# A nanobody on the surface of ribonuclease VapC

We begin with a nanobody of 113 residues, lying across a helix, a strand and neighbouring loops of its target, ribonuclease VapC.

The target sequence: MIVLDTNVVSELMRKAPDPGVVQWVDAFDASDVFITAVTAAELMYGVSWLPEGRRKRDLFSKVGALLVEDFAEQILPFDGPAAVHYADIVASRELAGRPISMADAQTAAICRQWSAGVATRNAADFEGTGIQVVNPWGGT

The starting nanobody: EVQLVESGGGVVQPGGSLRLSCVASRIDISKKYMAWYRQTPGNQRDWLATIMSNGKTKYADSVKGRFTVSRDNAKNTVYLQMNSLRPEDTALYYCRDQSGNYWGQGTLVTVSS

Computed backbone of the complex, before any changes:
Amino acid sequence: MIVLDTNVVSELMRKAPDPGVVQWVDAFDASDVFITAVTAAELMYGVSWLPEGRRKRDLFSKVGALLVEDFAEQILPFDGPAAVHYADIVASRELAGRPISMADAQTAAICRQWSAGVATRNAADFEGTGIQVVNPWGGT
Amino acid sequence: EVQLVESGGGVVQPGGSLRLSCVASRIDISKKYMAWYRQTPGNQRDWLATIMSNGKTKYADSVKGRFTVSRDNAKNTVYLQMNSLRPEDTALYYCRDQSGNYWGQGTLVTVSS
């Protein structure tokens, strides 16, 4: 089970995504690839920020299809069990002098609840959260 | 400081086999996603294979069925078994801790008659 962070999903949605990222993700069975409700929210927020018009409507349609079709039943919630992991993650990072954003802590908590790894460009953001972290970008 | 040291590269005929090794220091490879990449001059590094922390393996389509990634956790060593080698497999091969941003220096594989 692998969870794609928002930056990986955004890369895959680009016109010319990094071929190494695409190949790495495509090596997983589709049934093993998940996103979180945090990622769904971040993608929809990005659409909501656009001015009204064709571009916004087209992107809304693309993100909607991704959430409903590509990740049908594969969007993991931030729920009660995950909240326990969230508290531990935030407290541990604050004690270490390396505070973590709410979005990243929620993502890490969901991953911990499901024993999932996270694929992300920003592996350092998830350091010390008790989950497996992987950066699929191969360029430095 | 983390170090990854590749070895086992060399010259081999088409259809031949090589086994690459990657000895890691100051990380525990059993807790990491460890990967092999290769690079030809003037090109980006191409991902080839990953061994996940749980021991599951994933491969790029270009090497699936010919290459096998494995590890020996007691020796903190990752392997790439390369079979049915082709001239297009000629490259500099890198080991990577894909969970961090650590790379080896590479080992050269040349496939030529």
């Amino acid at each position: 089970m692998i969870v794609l962070d928002t930056n990986v999903v955004s890369e895959l949605m680009r016109k010319a995504p990094d071929p190494g990222v695409v190949q790495w993700v495509d090596a997983f069975d589709a049934s093993d690839v998940f996103i979180t409700a945090v990622t769904a929210a971040e993608l929809m927020y990005g659409v909501s920020w656009l001015p009204e018009g064709r571009r916004k409507r087209d992107l809304f349609s693309k993100v909607g299809a991704l959430l409903v079709e590509d990740f049908a039943e594969q969007i993991l919630p931030f729920d009660g069990p995950a909240a326990v992991h969230y508290a531990d993650i935030v407290a541990s990072r604050e004690l270490a002098g390396r505070p973590i954003s709410m979005a990243d802590a929620q993502t890490a908590a969901i991953c911990r609840q499901w024993s999932a790894g996270v694929a992300t460009r920003n592996a350092a953001d998830f350091e010390g959260t008790g989950i497996q972290v992987v950066n699929p970008w191969g360029g430095t | 400081e983390v170090q990854l040291v590749e070895s086992g590269g060399g010259v081999v005929q088409p259809g031949g086999s090589l086994r690459l090794s990657c000895v890691a220091s100051r990380i525990d490879i059993s807790k990491k996603y460890m990967a092999w990449y290769r690079q030809t001059p003037g090109n980006q590094r191409d991902w080839l294979a990953t061994i996940m922390s749980n021991g599951k393996t994933k491969y790029a389509d270009s090497v699936k069925g010919r290459f096998t990634v494995s590890r020996d956790n007691a020796k903190n060593t990752v392997y790439l078994q390369m079979n049915s080698l082709r001239p297009e497999d000629t490259a500099l091969y890198y080991c990577r801790d894909q969970s961090g941003n650590y790379w080896g220096q590479g080992t050269l594989v040349t496939v030529s008659s």

Every structure and binding outcome here is a computed prediction, and none is measured. Numbering runs sequentially along each chain, without an antibody scheme.

Picture two adjoining patches on the target. One, formed by Q23, W24, A27 and F28, is largely hydrophobic and meets the binder's W47, T50, M52 and K58. The other, a loop running onward from Q132, offers backbone hydrogen bonds to the binder's R96, Q98, S99 and N101 in CDR3. The binder's Y33 reaches both.

We compare each mutant with the reference, meaning the best design so far. Replacements are always in the binder.

## 1. N101D

N101, in CDR3, hydrogen-bonds to the backbone of target T140. We replace it with aspartate, similar in shape but negatively charged.

Predicted engagement of the target intensifies, and this mutant becomes the reference. D101 gives up that bond and only grazes target N135, while the binder's Q98 gains a hydrogen bond to the N135 backbone. The benefit may therefore be indirect.

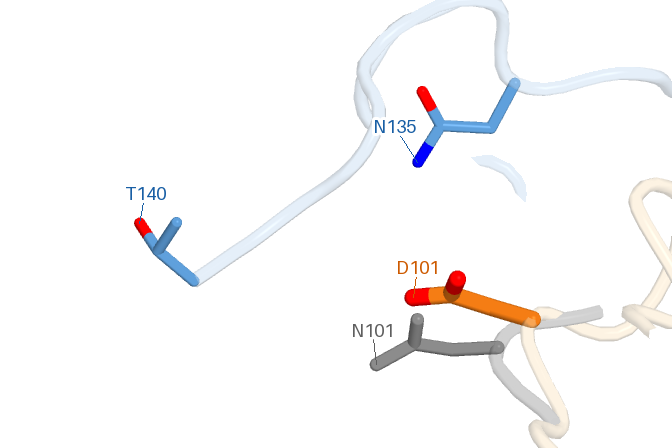
N101D beside target N135 and T140, with the old side chain gray, the new one orange and target residues blue. Here and below, any dashes link polar atoms that lie close in one sampled model; the text follows the consensus of the predictions, so the two can differ.

## 2. S53T and K56S

Both replacements lie in CDR2. S53 hydrogen-bonds to target Q132, and K56 has no lasting contact.

With this pair, the binder likely ranks above the reference, so both carry forward. T53 now rests against Q132 without the hydrogen bond, S56 stays clear of the target, and the binder's K31 loses a backbone bond to Q132. These contacts don't explain the gain, and we cannot credit either replacement alone.

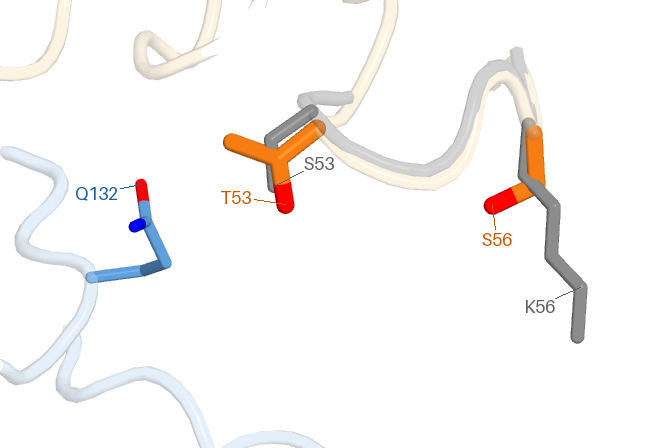
S53T and K56S, with target Q132.

## 3. K58I

K58, in CDR2, lies against target A27 and F28. Isoleucine trades its flexible, charged chain for a branched hydrocarbon.

The predicted hold on the target is far looser, and the reference stands. The mutant has no reliable placement, so we have no contacts to explain why a hydrophobic residue fares poorly beside hydrophobic partners.

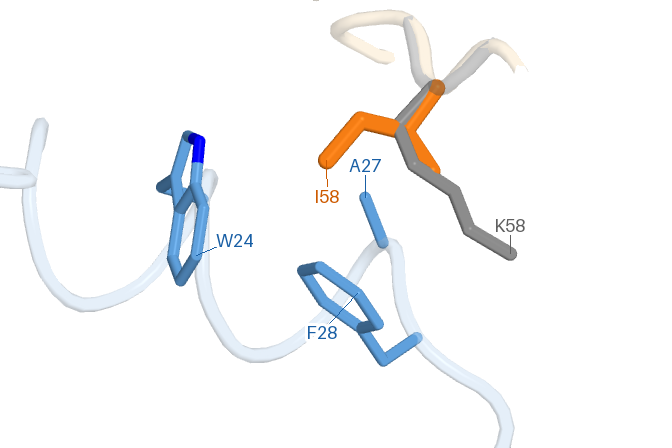
K58I laid onto the reference pose, near target W24, A27 and F28.

## 4. T50L, Y59L and R96I

In CDR2, T50 hydrogen-bonds to target W24 and Y59 brushes target A27. In CDR3, R96 bonds to the target backbone at N135 and W137. All three become aliphatic.

Computed engagement wanes sharply, and we keep the reference. No dependable binding mode emerges. Leucine and isoleucine side chains cannot make hydrogen bonds, a plausible cause, though we cannot apportion the loss.

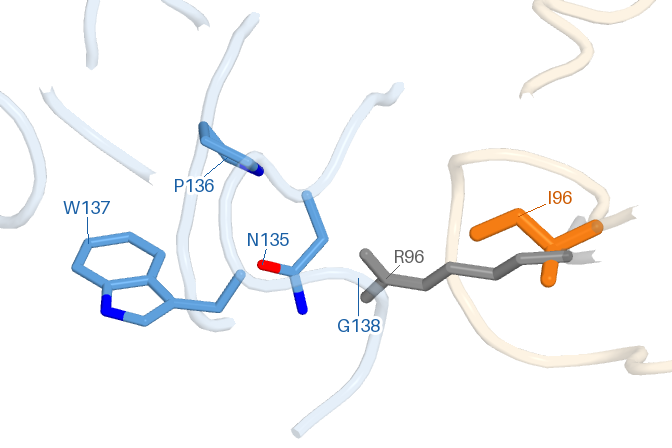
R96I, with target N135, P136, W137 and G138.

## 5. K58P, R96Y and D101F

Proline replaces the lysine lying on target A27 and F28. Aromatic rings replace R96, which bonds to the target loop's backbone, and D101, which grazes target N135.

This binder likely ranks far below the reference and is set aside. Its position on the target is uncertain. Proline may distort the binder's backbone, or the rings may crowd the loop where arginine fitted.

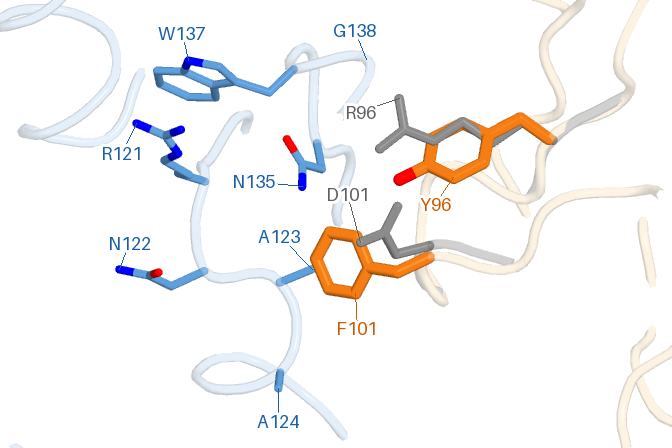
R96Y and D101F laid onto the reference pose, near target R121 to A124, N135, W137 and G138.

## 6. I29V, K32S and K58I

In CDR1, I29 has no regular partner on the target and K32 just reaches target Q132. K58 still lies against target A27 and F28.

The modelled hold is tighter, and all three replacements enter the reference. V29 and S32 make no stable contact, while I58 keeps A27 and F28 and adds target W24.

Remember that K58I alone gives a large predicted loss. Its hydrophobic packing may help here, but the result evidently depends on one or both CDR1 replacements, perhaps through how that loop settles.

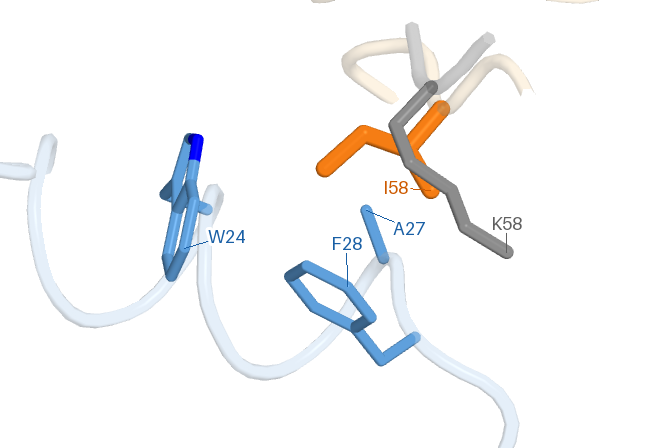
K58I, with target W24, A27 and F28.

## 7. Q98W

In the reference, Q98 of CDR3 sits against target V134 and pairs backbone to backbone with target N135. We substitute tryptophan.

Predicted engagement falls steeply, so glutamine stays. The mutant finds no well-defined seat. Backbone pairing needs a close approach, and the bulky ring may prevent it.

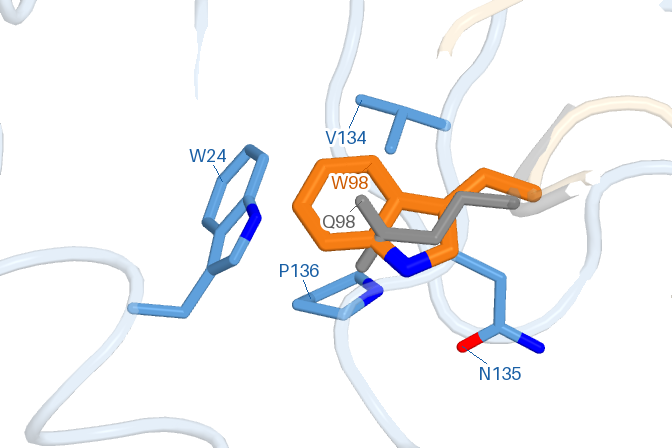
Q98W laid onto the reference pose, near target W24, V134, N135 and P136.

## 8. S32Q, Y33F and I58L

S32 has no lasting contact, its CDR1 neighbour Y33 leans on target V134, and I58 covers target W24, A27 and F28.

With these replacements, the binder likely ranks below the reference, and none is kept. Yet Q32 brushes target Q132, F33 reaches target I2 and W24 as well as V134, and L58 keeps the same partners. So more contacts need not mean a better design. The missing tyrosine hydroxyl or leucine's different branching could be responsible.

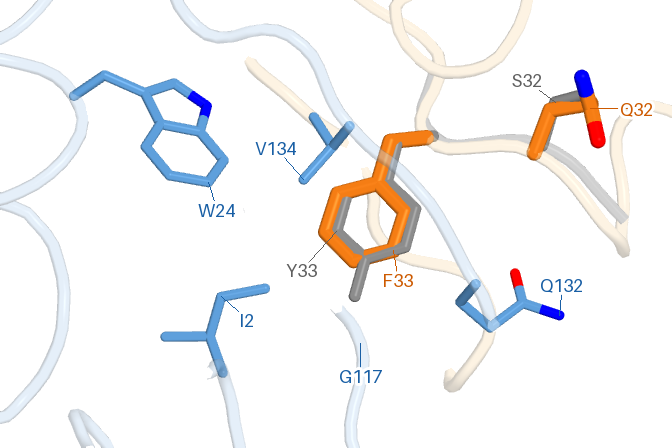
Y33F and S32Q, with target I2, W24, G117, Q132 and V134.

## 9. Y33K

Now Y33 changes alone, its ring on target V134 giving way to lysine.

The expected hold is much looser, and tyrosine is retained. We get no trustworthy picture of the complex. A reasonable inference is that a thin, charged chain is a poor substitute for a ring beside a nonpolar surface.

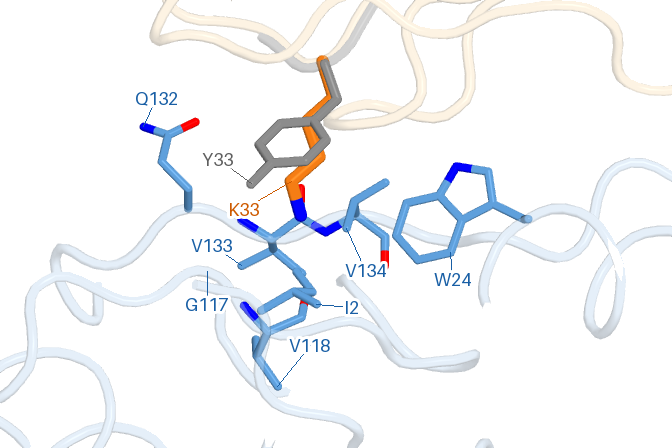
Y33K laid onto the reference pose, among target residues including I2, W24, Q132 and V134.

## 10. R96K and Q98L

R96 bonds to the target backbone at N135 and W137, while Q98 meets target V134 and N135. Lysine preserves the charge of one, and leucine roughly the size of the other.

Modelled engagement wanes greatly, leaving the reference unchanged. No clear docking arrangement appears. Lysine may lack the reach and bonding geometry of arginine's guanidinium group, but losing glutamine's amide could matter just as much.

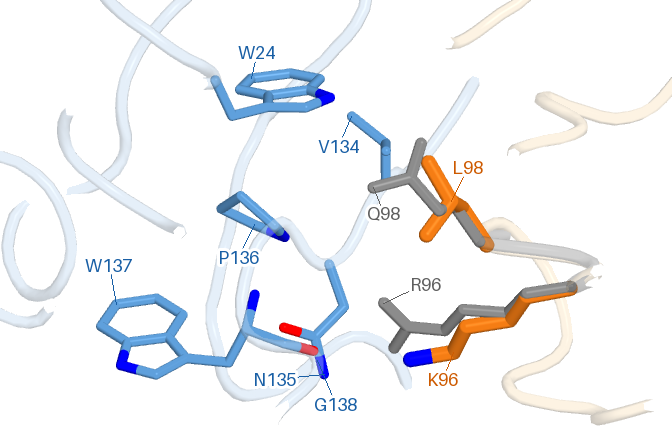
Q98L and R96K laid onto the reference pose, near target W24 and V134 to G138.

## 11. I58L and Y59N

These are CDR2 neighbours, with I58 nestled against target W24, A27 and F28, and Y59 at the edge of A27.

The mutant likely ranks below the reference as a binder and is dropped. Both new residues touch the same partners as before, so the contacts offer no explanation. Leucine at 58 again accompanies a decline, which suggests that shape matters, although it is not isolated.

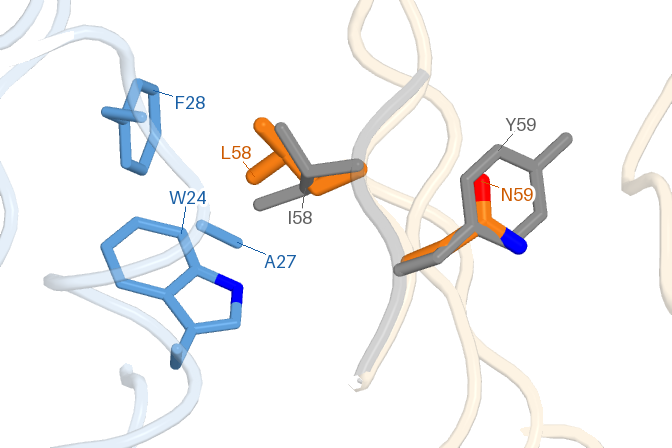
I58L and Y59N, with target W24, A27 and F28.

## 12. Y33R

We return to the ring on target V134 and replace it with arginine, whose tip is flat and positively charged.

The predicted hold loosens greatly, and the reference stays. The binder cannot be placed with any certainty. Together with Y33K, this suggests that the position prefers an aromatic ring to a long, positive side chain.

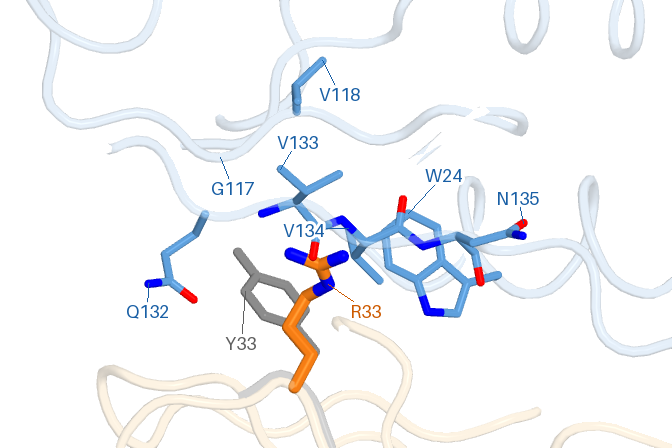
Y33R laid onto the reference pose, near target W24, G117, V118 and Q132 to N135.

## 13. T50I

T50 hydrogen-bonds to target W24. Isoleucine keeps threonine's branching but puts an ethyl group where the hydroxyl was.

Computed engagement drops sharply, so we keep threonine. No convincing pose remains. The lost hydrogen bond, the added bulk or both may be responsible, and the same could apply to the earlier mutant containing T50L.

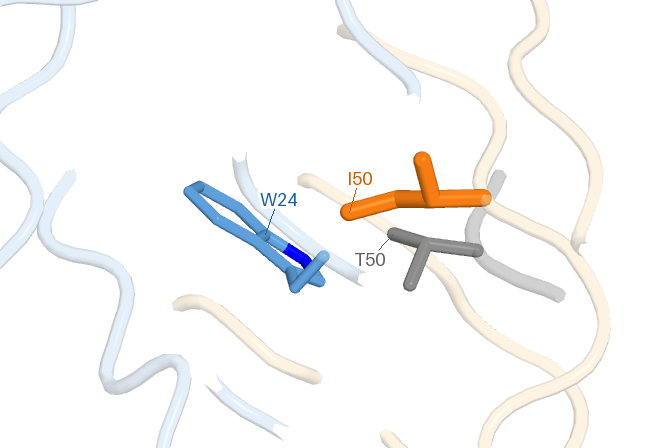
T50I, with target W24.

## 14. S32N, M52L and S99N

Each CDR receives a replacement. S32 has no steady partner, M52 rests on target F28, and S99 bonds to the backbone of target V133.

This binder likely ranks below the reference and is not carried forward. N99 keeps the V133 bond and adds one to target Q132, which N32 also skims. Elsewhere, the binder's K31 gains a backbone bond to Q132, and its Q98 meets target W24.

But L52 scarcely reaches F28, and the binder loses both the T50 bond to W24 and the T53 contact with Q132. Those losses may outweigh the additions.

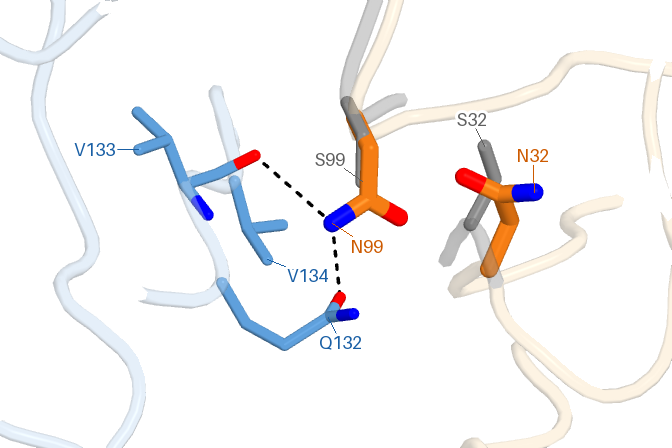
S99N and S32N, with target Q132, V133 and V134.

## 15. I58L and S99N

Here two familiar replacements meet. I58 spans target W24, A27 and F28, and S99 bonds to the target's V133 backbone.

The modelled hold is far looser, and neither is adopted. N99 again bonds to both Q132 and V133 of the target, but L58 loses W24 and the binder's T53 leaves Q132. Both mutants containing S99N lose that T53 contact, so asparagine may gain its extra bond at the cost of shifting CDR2.

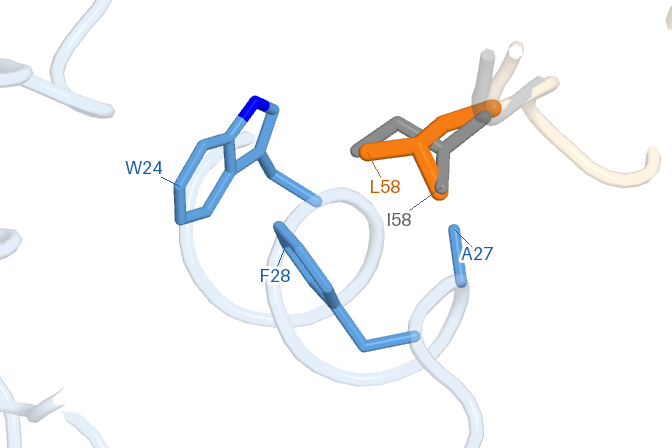
I58L, with target W24, A27 and F28.

## 16. T53Y, Q98L and S99K

All three positions face the target loop: T53 meets its Q132, Q98 its V134 and N135, and S99 the backbone of its V133.

Predicted engagement wanes severely, and the reference remains. The pose is unresolved. Tyrosine and lysine may be too large for sites held by small hydroxyl residues, and Q98L again accompanies a large decline, but we cannot separate their effects.

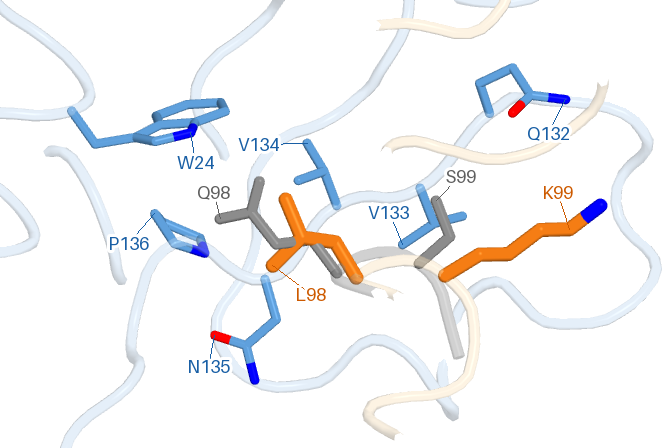
Q98L and S99K laid onto the reference pose, near target W24 and Q132 to P136.

## 17. T50S, Q98D and S99I

T50, bonded to target W24, loses a methyl group. Q98, beside target V134 and N135, becomes shorter and acidic. S99, bonded to target V133, becomes hydrophobic.

The binder likely ranks far below the reference, and we discard the set. There is no reliable interface to inspect. Serine retains a hydroxyl at 50, so the CDR3 replacements are tempting suspects, but threonine's methyl may matter too.

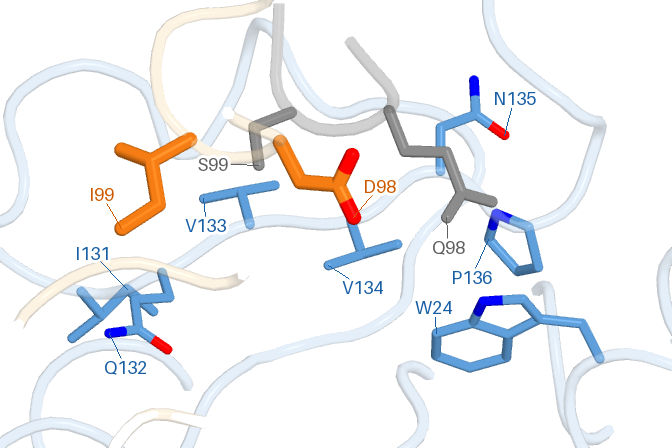
Q98D and S99I, with target W24 and I131 to P136.

## 18. K31H

K31, in CDR1, makes only glancing contact with target Q132. We replace it with histidine.

The expected hold is about the same, so the reference keeps lysine. H31 touches Q132 just as lightly, which suggests that this side chain contributes little to the interface.

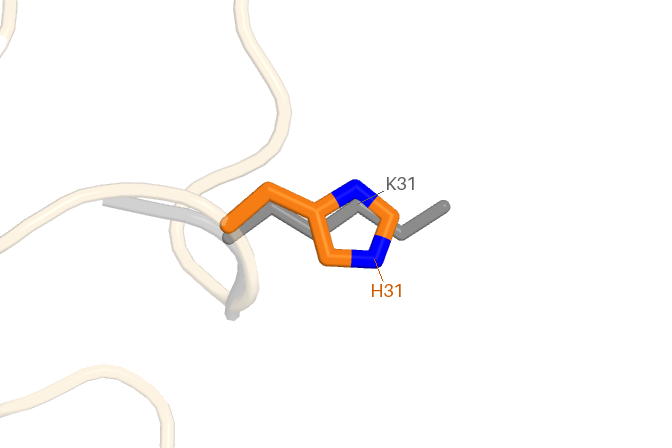
K31H, with no target residue near enough to be drawn.

## What this target wants from a binder

The best design overall is mutant 6, which carries I29V, K32S, S53T, K56S, K58I and N101D. It is predicted to bind far better than the starting nanobody, with a confidently modelled interface.

Its sequence: EVQLVESGGGVVQPGGSLRLSCVASRIDVSKSYMAWYRQTPGNQRDWLATIMTNGSTIYADSVKGRFTVSRDNAKNTVYLQMNSLRPEDTALYYCRDQSGDYWGQGTLVTVSS

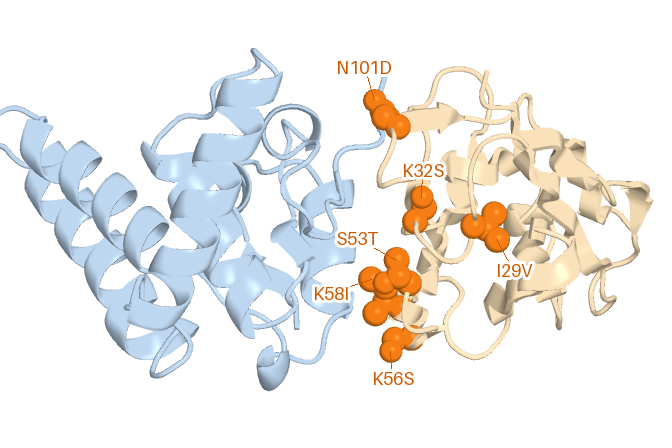
The whole final complex, with the target pale blue, the binder pale orange and side chains that differ from the start as orange spheres.

Around the target's W24, A27 and F28, the predictions favor hydrophobic cover from the binder's W47, M52 and I58, with the small, polar T50 hydrogen-bonding to W24. Isoleucine at 58 is favored in the company of V29 and S32, and disfavored when introduced alone.

Along the target loop, they favor hydrogen bonds to backbone: binder R96 to N135 and W137, the main chain of binder Q98 to N135, and binder S99 to V133. Aromatic residues complete the fit, with binder Y33 on target V134, and framework Y37 and W103 on target G138. Aspartate is preferred to asparagine at binder position 101, and T53, which arrives together with S56, rests on target Q132.

The clearest things to avoid in the binder are a positive charge at 33, isoleucine at 50 and tryptophan at 98. Replacing R96, or introducing L58, L98 or N99, also looks unfavorable, though that evidence comes only from combinations. Overall, the predictions favor preserving the central hydrogen bonds and aromatic packing while making modest replacements around them.